User: The site on this PadR N-terminal domain-containing protein from Oxalobacteraceae mixes greasy leucines and valine with arginines, lysines and histidines. How does a 66-residue minibinder cover the hydrophobic parts while accommodating the charges?

Target: MIVLALIEIAPRHGYEVIKAIEERCGGAYAPSPGAIYPTLTLLEEQDLVSSEESAATGGKKRYSITEAGRSYLANNRAQVDGVLARLDLLARVQAKHSLPERVTQAMHTLKHALLLRKGSWTTAEAERVSAILEQAAHHIVDEI

Starting binder: HLSVFDRAVLLYESVEGYSGNGSRGEYERFMKSAKEYAARLREEAKFLEDPEEARLINLIVDGAFN

Backbone model:
Amino acid sequence: MIVLALIEIAPRHGYEVIKAIEERCGGAYAPSPGAIYPTLTLLEEQDLVSSEESAATGGKKRYSITEAGRSYLANNRAQVDGVLARLDLLARVQAKHSLPERVTQAMHTLKHALLLRKGSWTTAEAERVSAILEQAAHHIVDEI
Amino acid sequence: HLSVFDRAVLLYESVEGYSGNGSRGEYERFMKSAKEYAARLREEAKFLEDPEEARLINLIVDGAFN
Repeated sequence: MIVLALIEIAPRHGYEVIKAIEERCGGAYAPSPGAIYPTLTLLEEQDLVSSEESAATGGKKRYSITEAGRSYLANNRAQVDGVLARLDLLARVQAKHSLPERVTQAMHTLKHALLLRKGSWTTAEAERVSAILEQAAHHIVDEI
Repeated sequence: HLSVFDRAVLLYESVEGYSGNGSRGEYERFMKSAKEYAARLREEAKFLEDPEEARLINLIVDGAFN
């Protein structure tokens, strides 16, 4: 499912599919060649992808989606979106693990303040708190 | 028929999405329950055949509380 969706985005060699999965999940996971290449063979046998060999790459196959492959993804879009959402969640989790502990603790303190602050969420209070958060984000990004 | 992986995802989303317009006591009870459920998921992950799946489950569970 995910392999076919990545080839829909752009034609890919088998090693590029592995890298695309790894990049999509922020480095949390990379599938083995032993899982990916049999999957590509199966997709080609089912006419969901087609391949061409390139002399420039020593005969390595590049896979392109077929019209049948696009129809398969369209008919299974909810399942495809679910798998992509899992990779996106792994990317967010991996990014959290990359933060220094002091930064992670500061983020917990901020979240705790937002969730447990006293008083109602008036429009004015939402504007005040939004401005604080946006200014902090601006200062984080614009350091020299 | 939820897998250990799917339950870890749901735990993560529950903690991230805690809207919490309750008291500090309600938040603390929620977090205690979430951490107890996380501990159960970590124990269940130890019995999975695929060590990479177990690693990813622990990554997700730990990330819920970071």

Model: All structures and outcomes here are computed, with nothing measured in an assay. Initially, the binder's first and third helices cover target L89, L90 and V93, while binder acids pair with target R86 and K96. Each design is compared with the running best.

User: Up, down or flat: binding after D to E at position 6, S to E at 19 and Y to F at 27?

Model: Down, by prediction, so the start remains the running best. First-helix D6 pairs with target R86, loop residue S19 grazes target L115, and second-helix Y27 rests against target L116. The variant has no reliable placement, leaving the cause open.

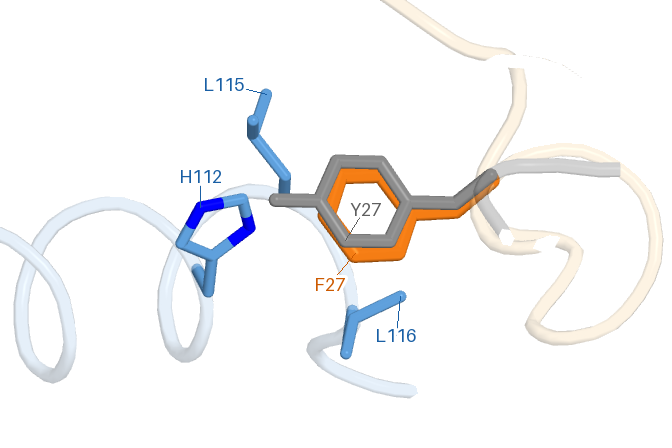
Y to F at position 27 near target H112, L115 and L116, with the old side chain gray, the new orange and target residues blue. Dashes in these pictures mark polar contacts in a single prediction; the text goes by what most predictions agree on, which may be fewer bonds.

User: Is it true that E to I at 13 and E to D at 16 leave binding unaffected?

Model: No, predicted binding drops sharply, with no dependable docking. In the first helix, E13 skims target L89 and E16 forms a salt bridge with target K96. The shorter aspartate may not reach, though isoleucine could also be responsible.

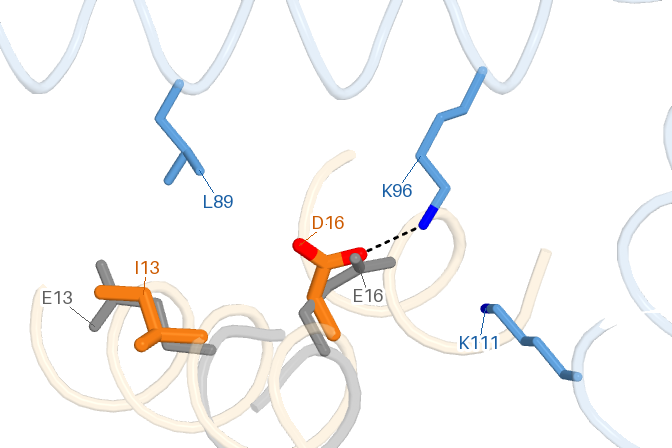
The substitutions at 13 and 16, with target L89, K96 and K111.

User: With E to R at 52 and L to V at 59, does the binder lose grip?

Model: Yes, its modelled grip loosens greatly, and its position becomes uncertain. In the third helix, E52 lies against target Y29, and L59 against target V93 and H97. Valine may cover too little, and arginine adds positive charge opposite a basic site.

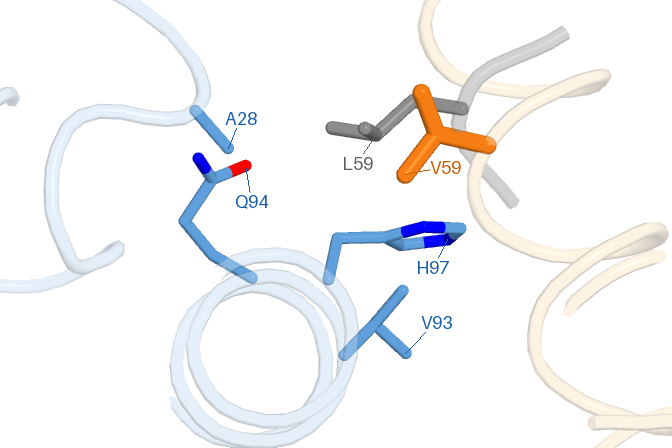
L to V at 59, with target A28, V93, Q94 and H97.

User: Do R to H at 24 and F to T at 65 hurt binding?

Model: No, predicted binding is essentially unchanged, and neither is kept. Second-helix H24 meets target L116 as arginine does. Third-helix T65 lacks phenylalanine's backbone hydrogen bond to target H108, but binder E16 gains a salt bridge with target R92, perhaps compensating.

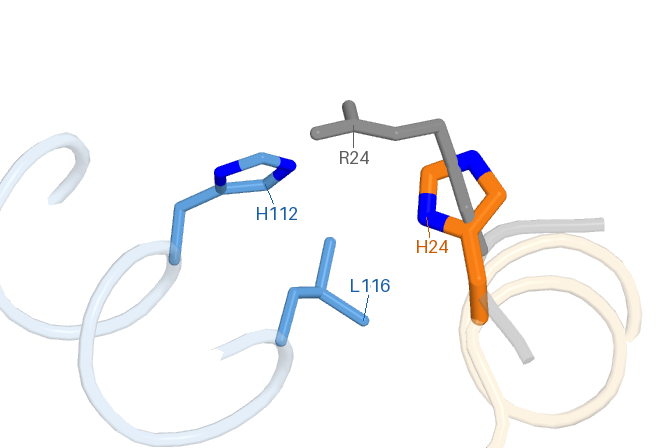
R to H at 24, with target H112 and L116.

User: How's binding affected by L to W at 56 and N to W at 66?

Model: Very negatively in the prediction, which finds no convincing complex. Third-helix L56 nestles against target Y29 and L90, while terminal N66 touches target T104 and bonds through its backbone to target H108. Either bulky tryptophan might crowd the interface.

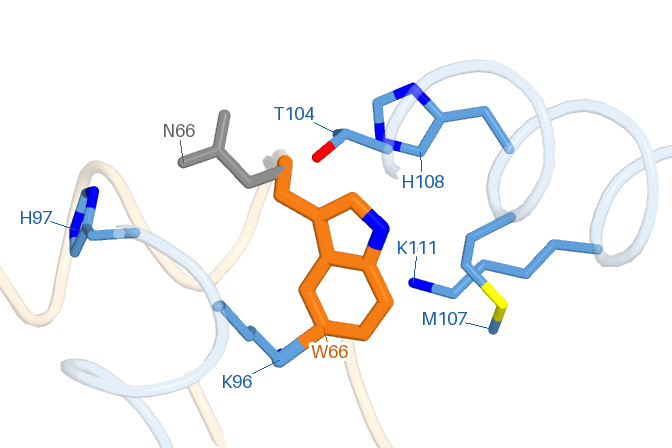
N to W at 66, with target K96, H97, T104, M107, H108 and K111.

User: Should Y to F at 12 and S to V at 19 go into affinity maturation?

Model: Yes, they seem to boost predicted binding greatly, and this becomes the running best. First-helix F12 keeps tyrosine's contacts with target L89 and V93, and leans on target K96 instead of hydrogen bonding to it. V19 still only brushes target L115. Binder E13 gains a salt bridge with target R92, which may contribute, but neither substitution can be credited alone.

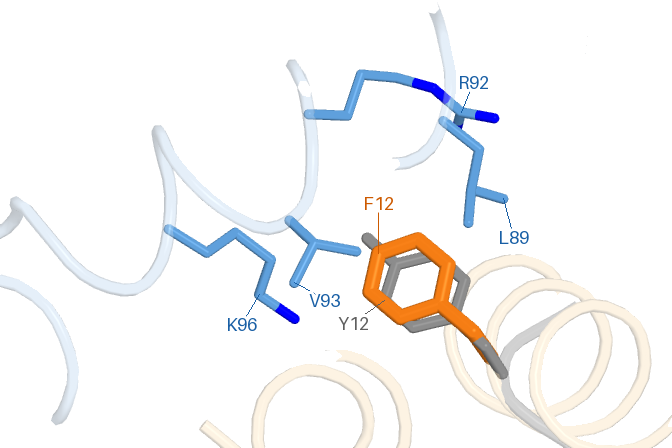
Y to F at 12, with target L89, R92, V93 and K96.

User: Up, down or flat after L to F at 59 and G to T at 63?

Model: Up, as modelled, and both carry forward. F59 adds target Q94 to leucine's contacts with V93 and H97. Third-helix T63 keeps glycine's backbone bond to target K96 and adds contact with V93, K96 and H97. Together they plausibly fill this patch better.

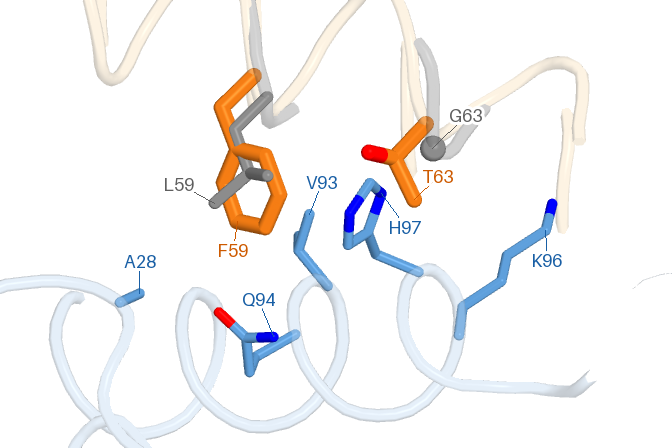
The substitutions at 59 and 63, with target A28, V93, Q94, K96 and H97.

User: Is it true that D to E at 6, F to R at 59 and F to Q at 65 make no difference?

Model: No, computed binding falls steeply, without a trustworthy arrangement. Arginine puts a charge where F59 covers target V93, a likely penalty. Lengthening D6 could also disturb its pairing with target R86, whereas F65 has only glancing contacts to lose.

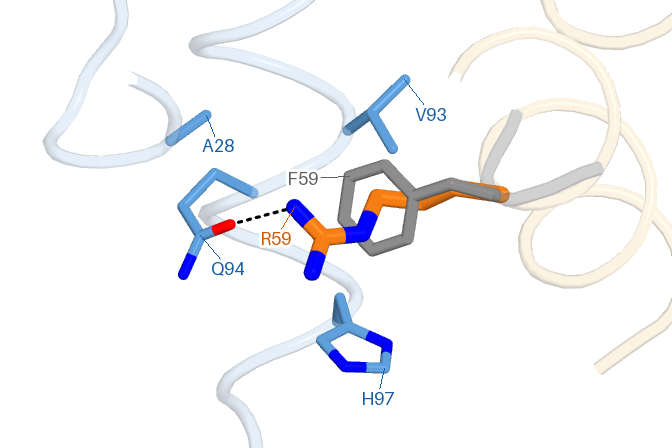
F to R at 59, with target A28, V93, Q94 and H97.

User: Would S to A at 14 and E to P at 49 loosen the grip?

Model: No, the predicted grip stays about the same, and the running best stands. Neither position, in the first helix and a loop respectively, steadily touches the target before or after.

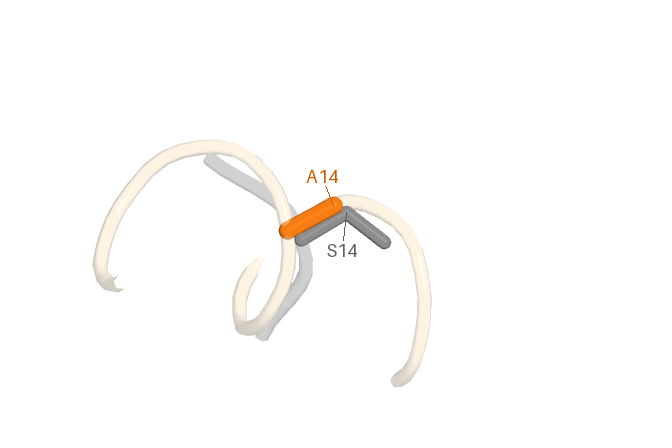
S to A at 14, with no target residue close enough to draw.

User: Do V to A at 9, E to D at 13 and N to Q at 66 hurt?

Model: No, they help predicted binding, and all three are kept. First-helix A9 still meets target L89, and D13 retains the bridge to target R92. Q66 keeps the backbone bond to target H108 and adds hydrogen bonds to H97 and the K96 backbone. Its longer reach may explain the gain, though it is not tested alone.

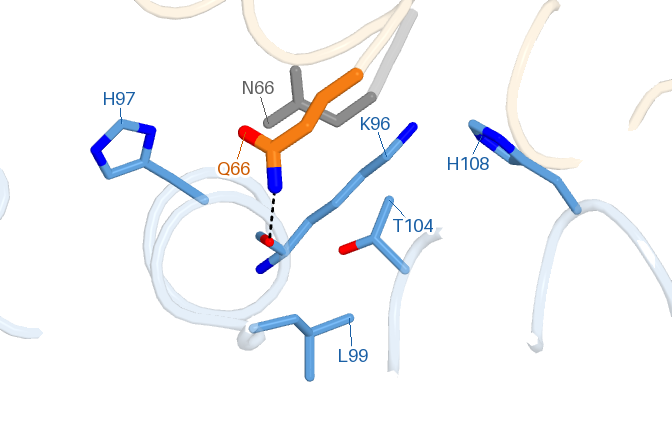
N to Q at 66, with target K96, H97, L99, T104 and H108.

User: How's binding affected by F to M at 12, E to Q at 16 and E to S at 52?

Model: It is predicted to suffer badly, and no clear binding mode emerges. The design gives up the ring against target R92, V93 and K96, the charge paired with K96, and the longer side chain against target Y29. Any of these could matter.

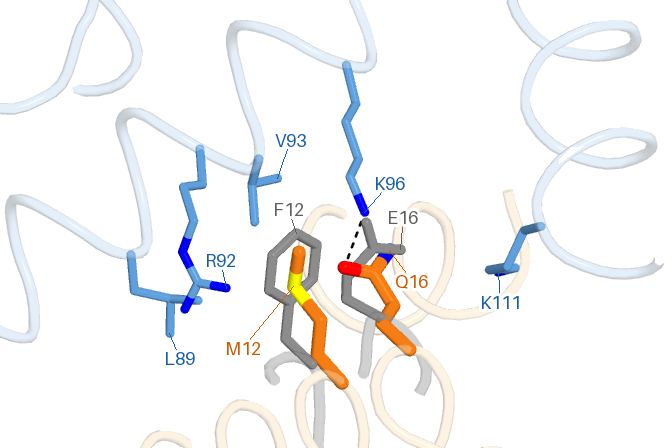
The substitutions at 12 and 16, with target L89, R92, V93, K96 and K111.

User: Should E to R at 16 and Y to F at 18 go forward?

Model: No, they seem to undermine predicted binding. R16 gives up the salt bridge with target K96 and sits near target R92, where like charges probably repel. In the loop, F18 only skims target K111 and L115, whereas tyrosine rests firmly on L115.

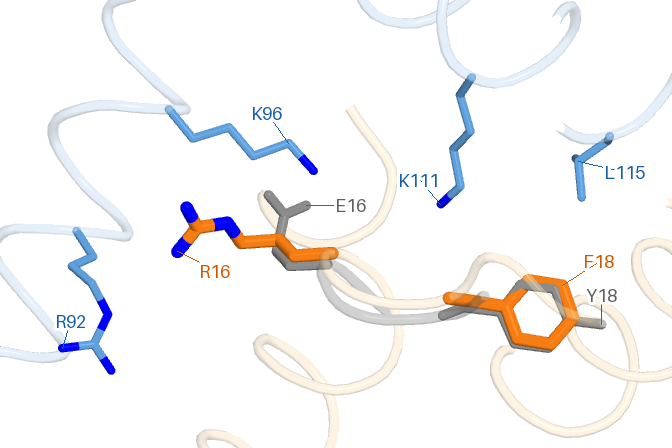
The substitutions at 16 and 18, with target R92, K96, K111 and L115.

User: Up, down or flat with A to P at 9 and F to T at 59?

Model: Far down in the prediction. Small T59 hardly reaches target V93 and H97. P9 still meets target L89, but binder S3 and F5 lose their contacts with target R86, possibly because proline distorts the first helix.

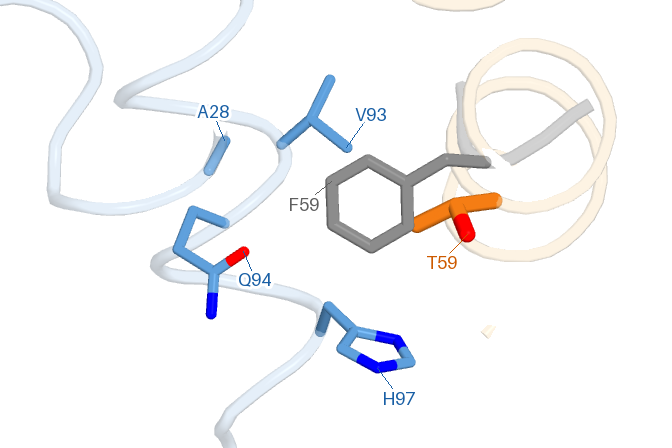
F to T at 59, with target A28, V93, Q94 and H97.

User: Is it true that A to D at 9 and F to L at 12 leave binding intact?

Model: No, expected binding drops heavily, and the docking is unresolved. Aspartate puts a charge where alanine meets hydrophobic target L89, and leucine may not replace the ring's broad contact with target R92, V93 and K96.

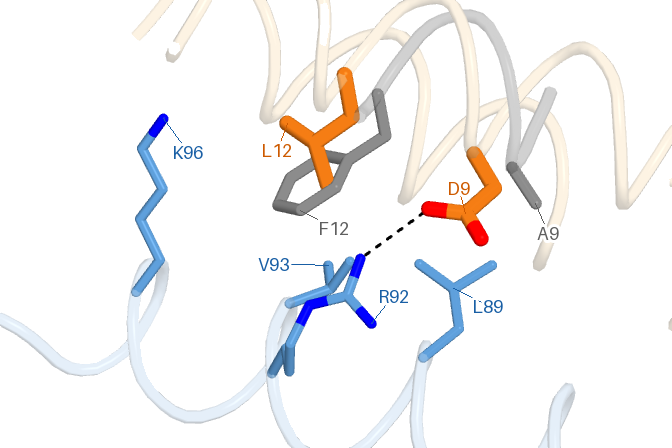
The substitutions at 9 and 12, with target L89, R92, V93 and K96.

User: With Y to F at 18, S to P at 23 and F to D at 65, does the grip slip?

Model: Yes, the modelled grip loosens. F18 trades contact with target L115 for a backbone bond to K111. Loop residue P23 and D65 lose their predecessors' faint contacts. Binder A64 and Q66 also lose hydrogen bonds to target K96, suggesting an unsettled tail.

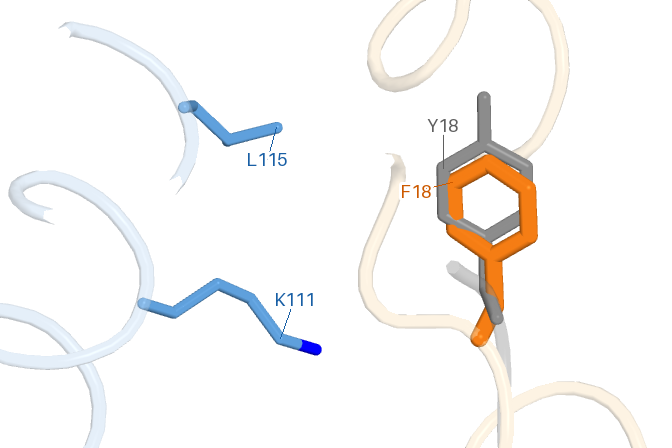
Y to F at 18, with target K111 and L115.

User: Do F to Y at 12, V to S at 19 and Q to V at 66 hurt?

Model: No, predicted binding holds about level, so the running best stays. Y12 still covers target V93 and K96, S19 grazes target L115, and V66 bonds through its backbone to target K96 and H108. The contacts don't explain why undoing the earlier pair at 12 and 19 costs so little.

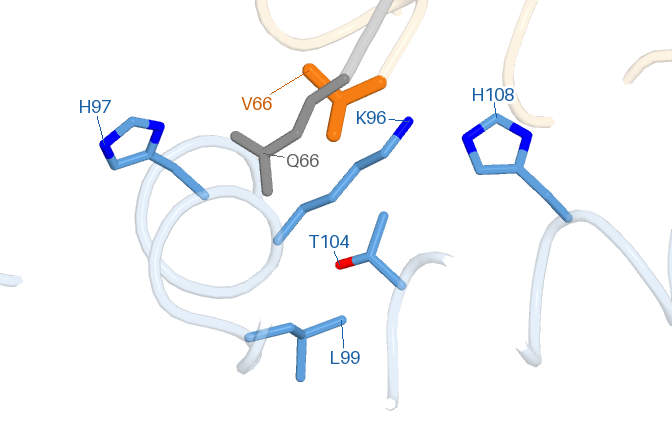
Q to V at 66, with target K96, H97, L99, T104 and H108.

User: How's binding affected by Y to W at 27 and T to L at 63?

Model: Negatively, by prediction. In the running best, Y27 hydrogen bonds to target H112 and touches L115, while W27 meets L116 instead. L63 keeps threonine's contacts, but binder A64 and Q66 lose bonds to target K96, perhaps displaced by its bulk.

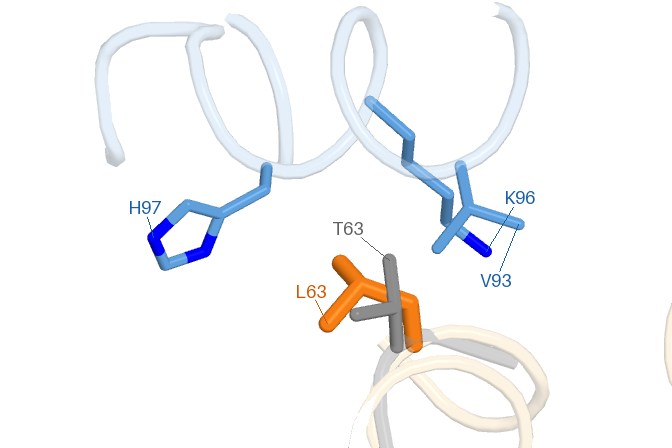
T to L at 63, with target V93, K96 and H97.

User: Which design is best overall?

Model: The one carrying A9, F12, D13, V19, F59, T63 and Q66. It has a confidently modelled interface and is predicted to bind far better than the start.

Final binder: HLSVFDRAALLFDSVEGYVGNGSRGEYERFMKSAKEYAARLREEAKFLEDPEEARLINFIVDTAFQ

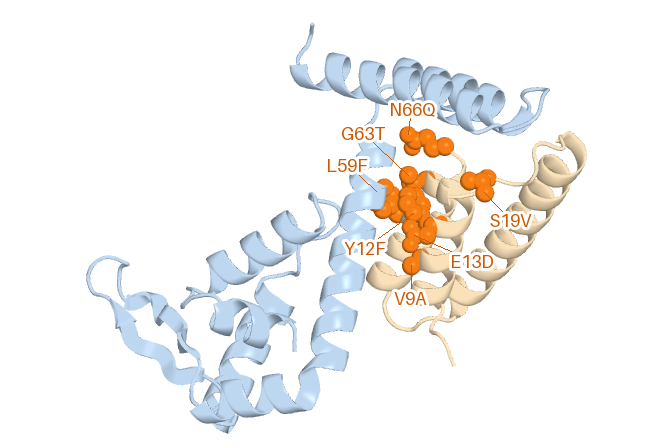
The final complex, with the target pale blue, the binder pale orange and side chains that differ from the start as orange spheres.

User: What does this target want from a binder?

Model: The predictions favor nonpolar cover edged with acids, though grouped substitutions make individual preferences tentative. Aromatic rings at binder 12 and 59 and a compact threonine at 63 surround target V93. A small nonpolar residue at 9 meets target L89, while binder F5, L56 and I60 cover L90. Binder D6, D13 and E16 pair with target R86, R92 and K96 respectively. Tyrosines at 18 and 27 suit target L115, and position 66 accepts glutamine or valine.

The predictions disfavor designs that shrink or charge 59, lose the ring at 12, alter E16 or E52, put proline or aspartate at 9, or add bulk at 56 or 63.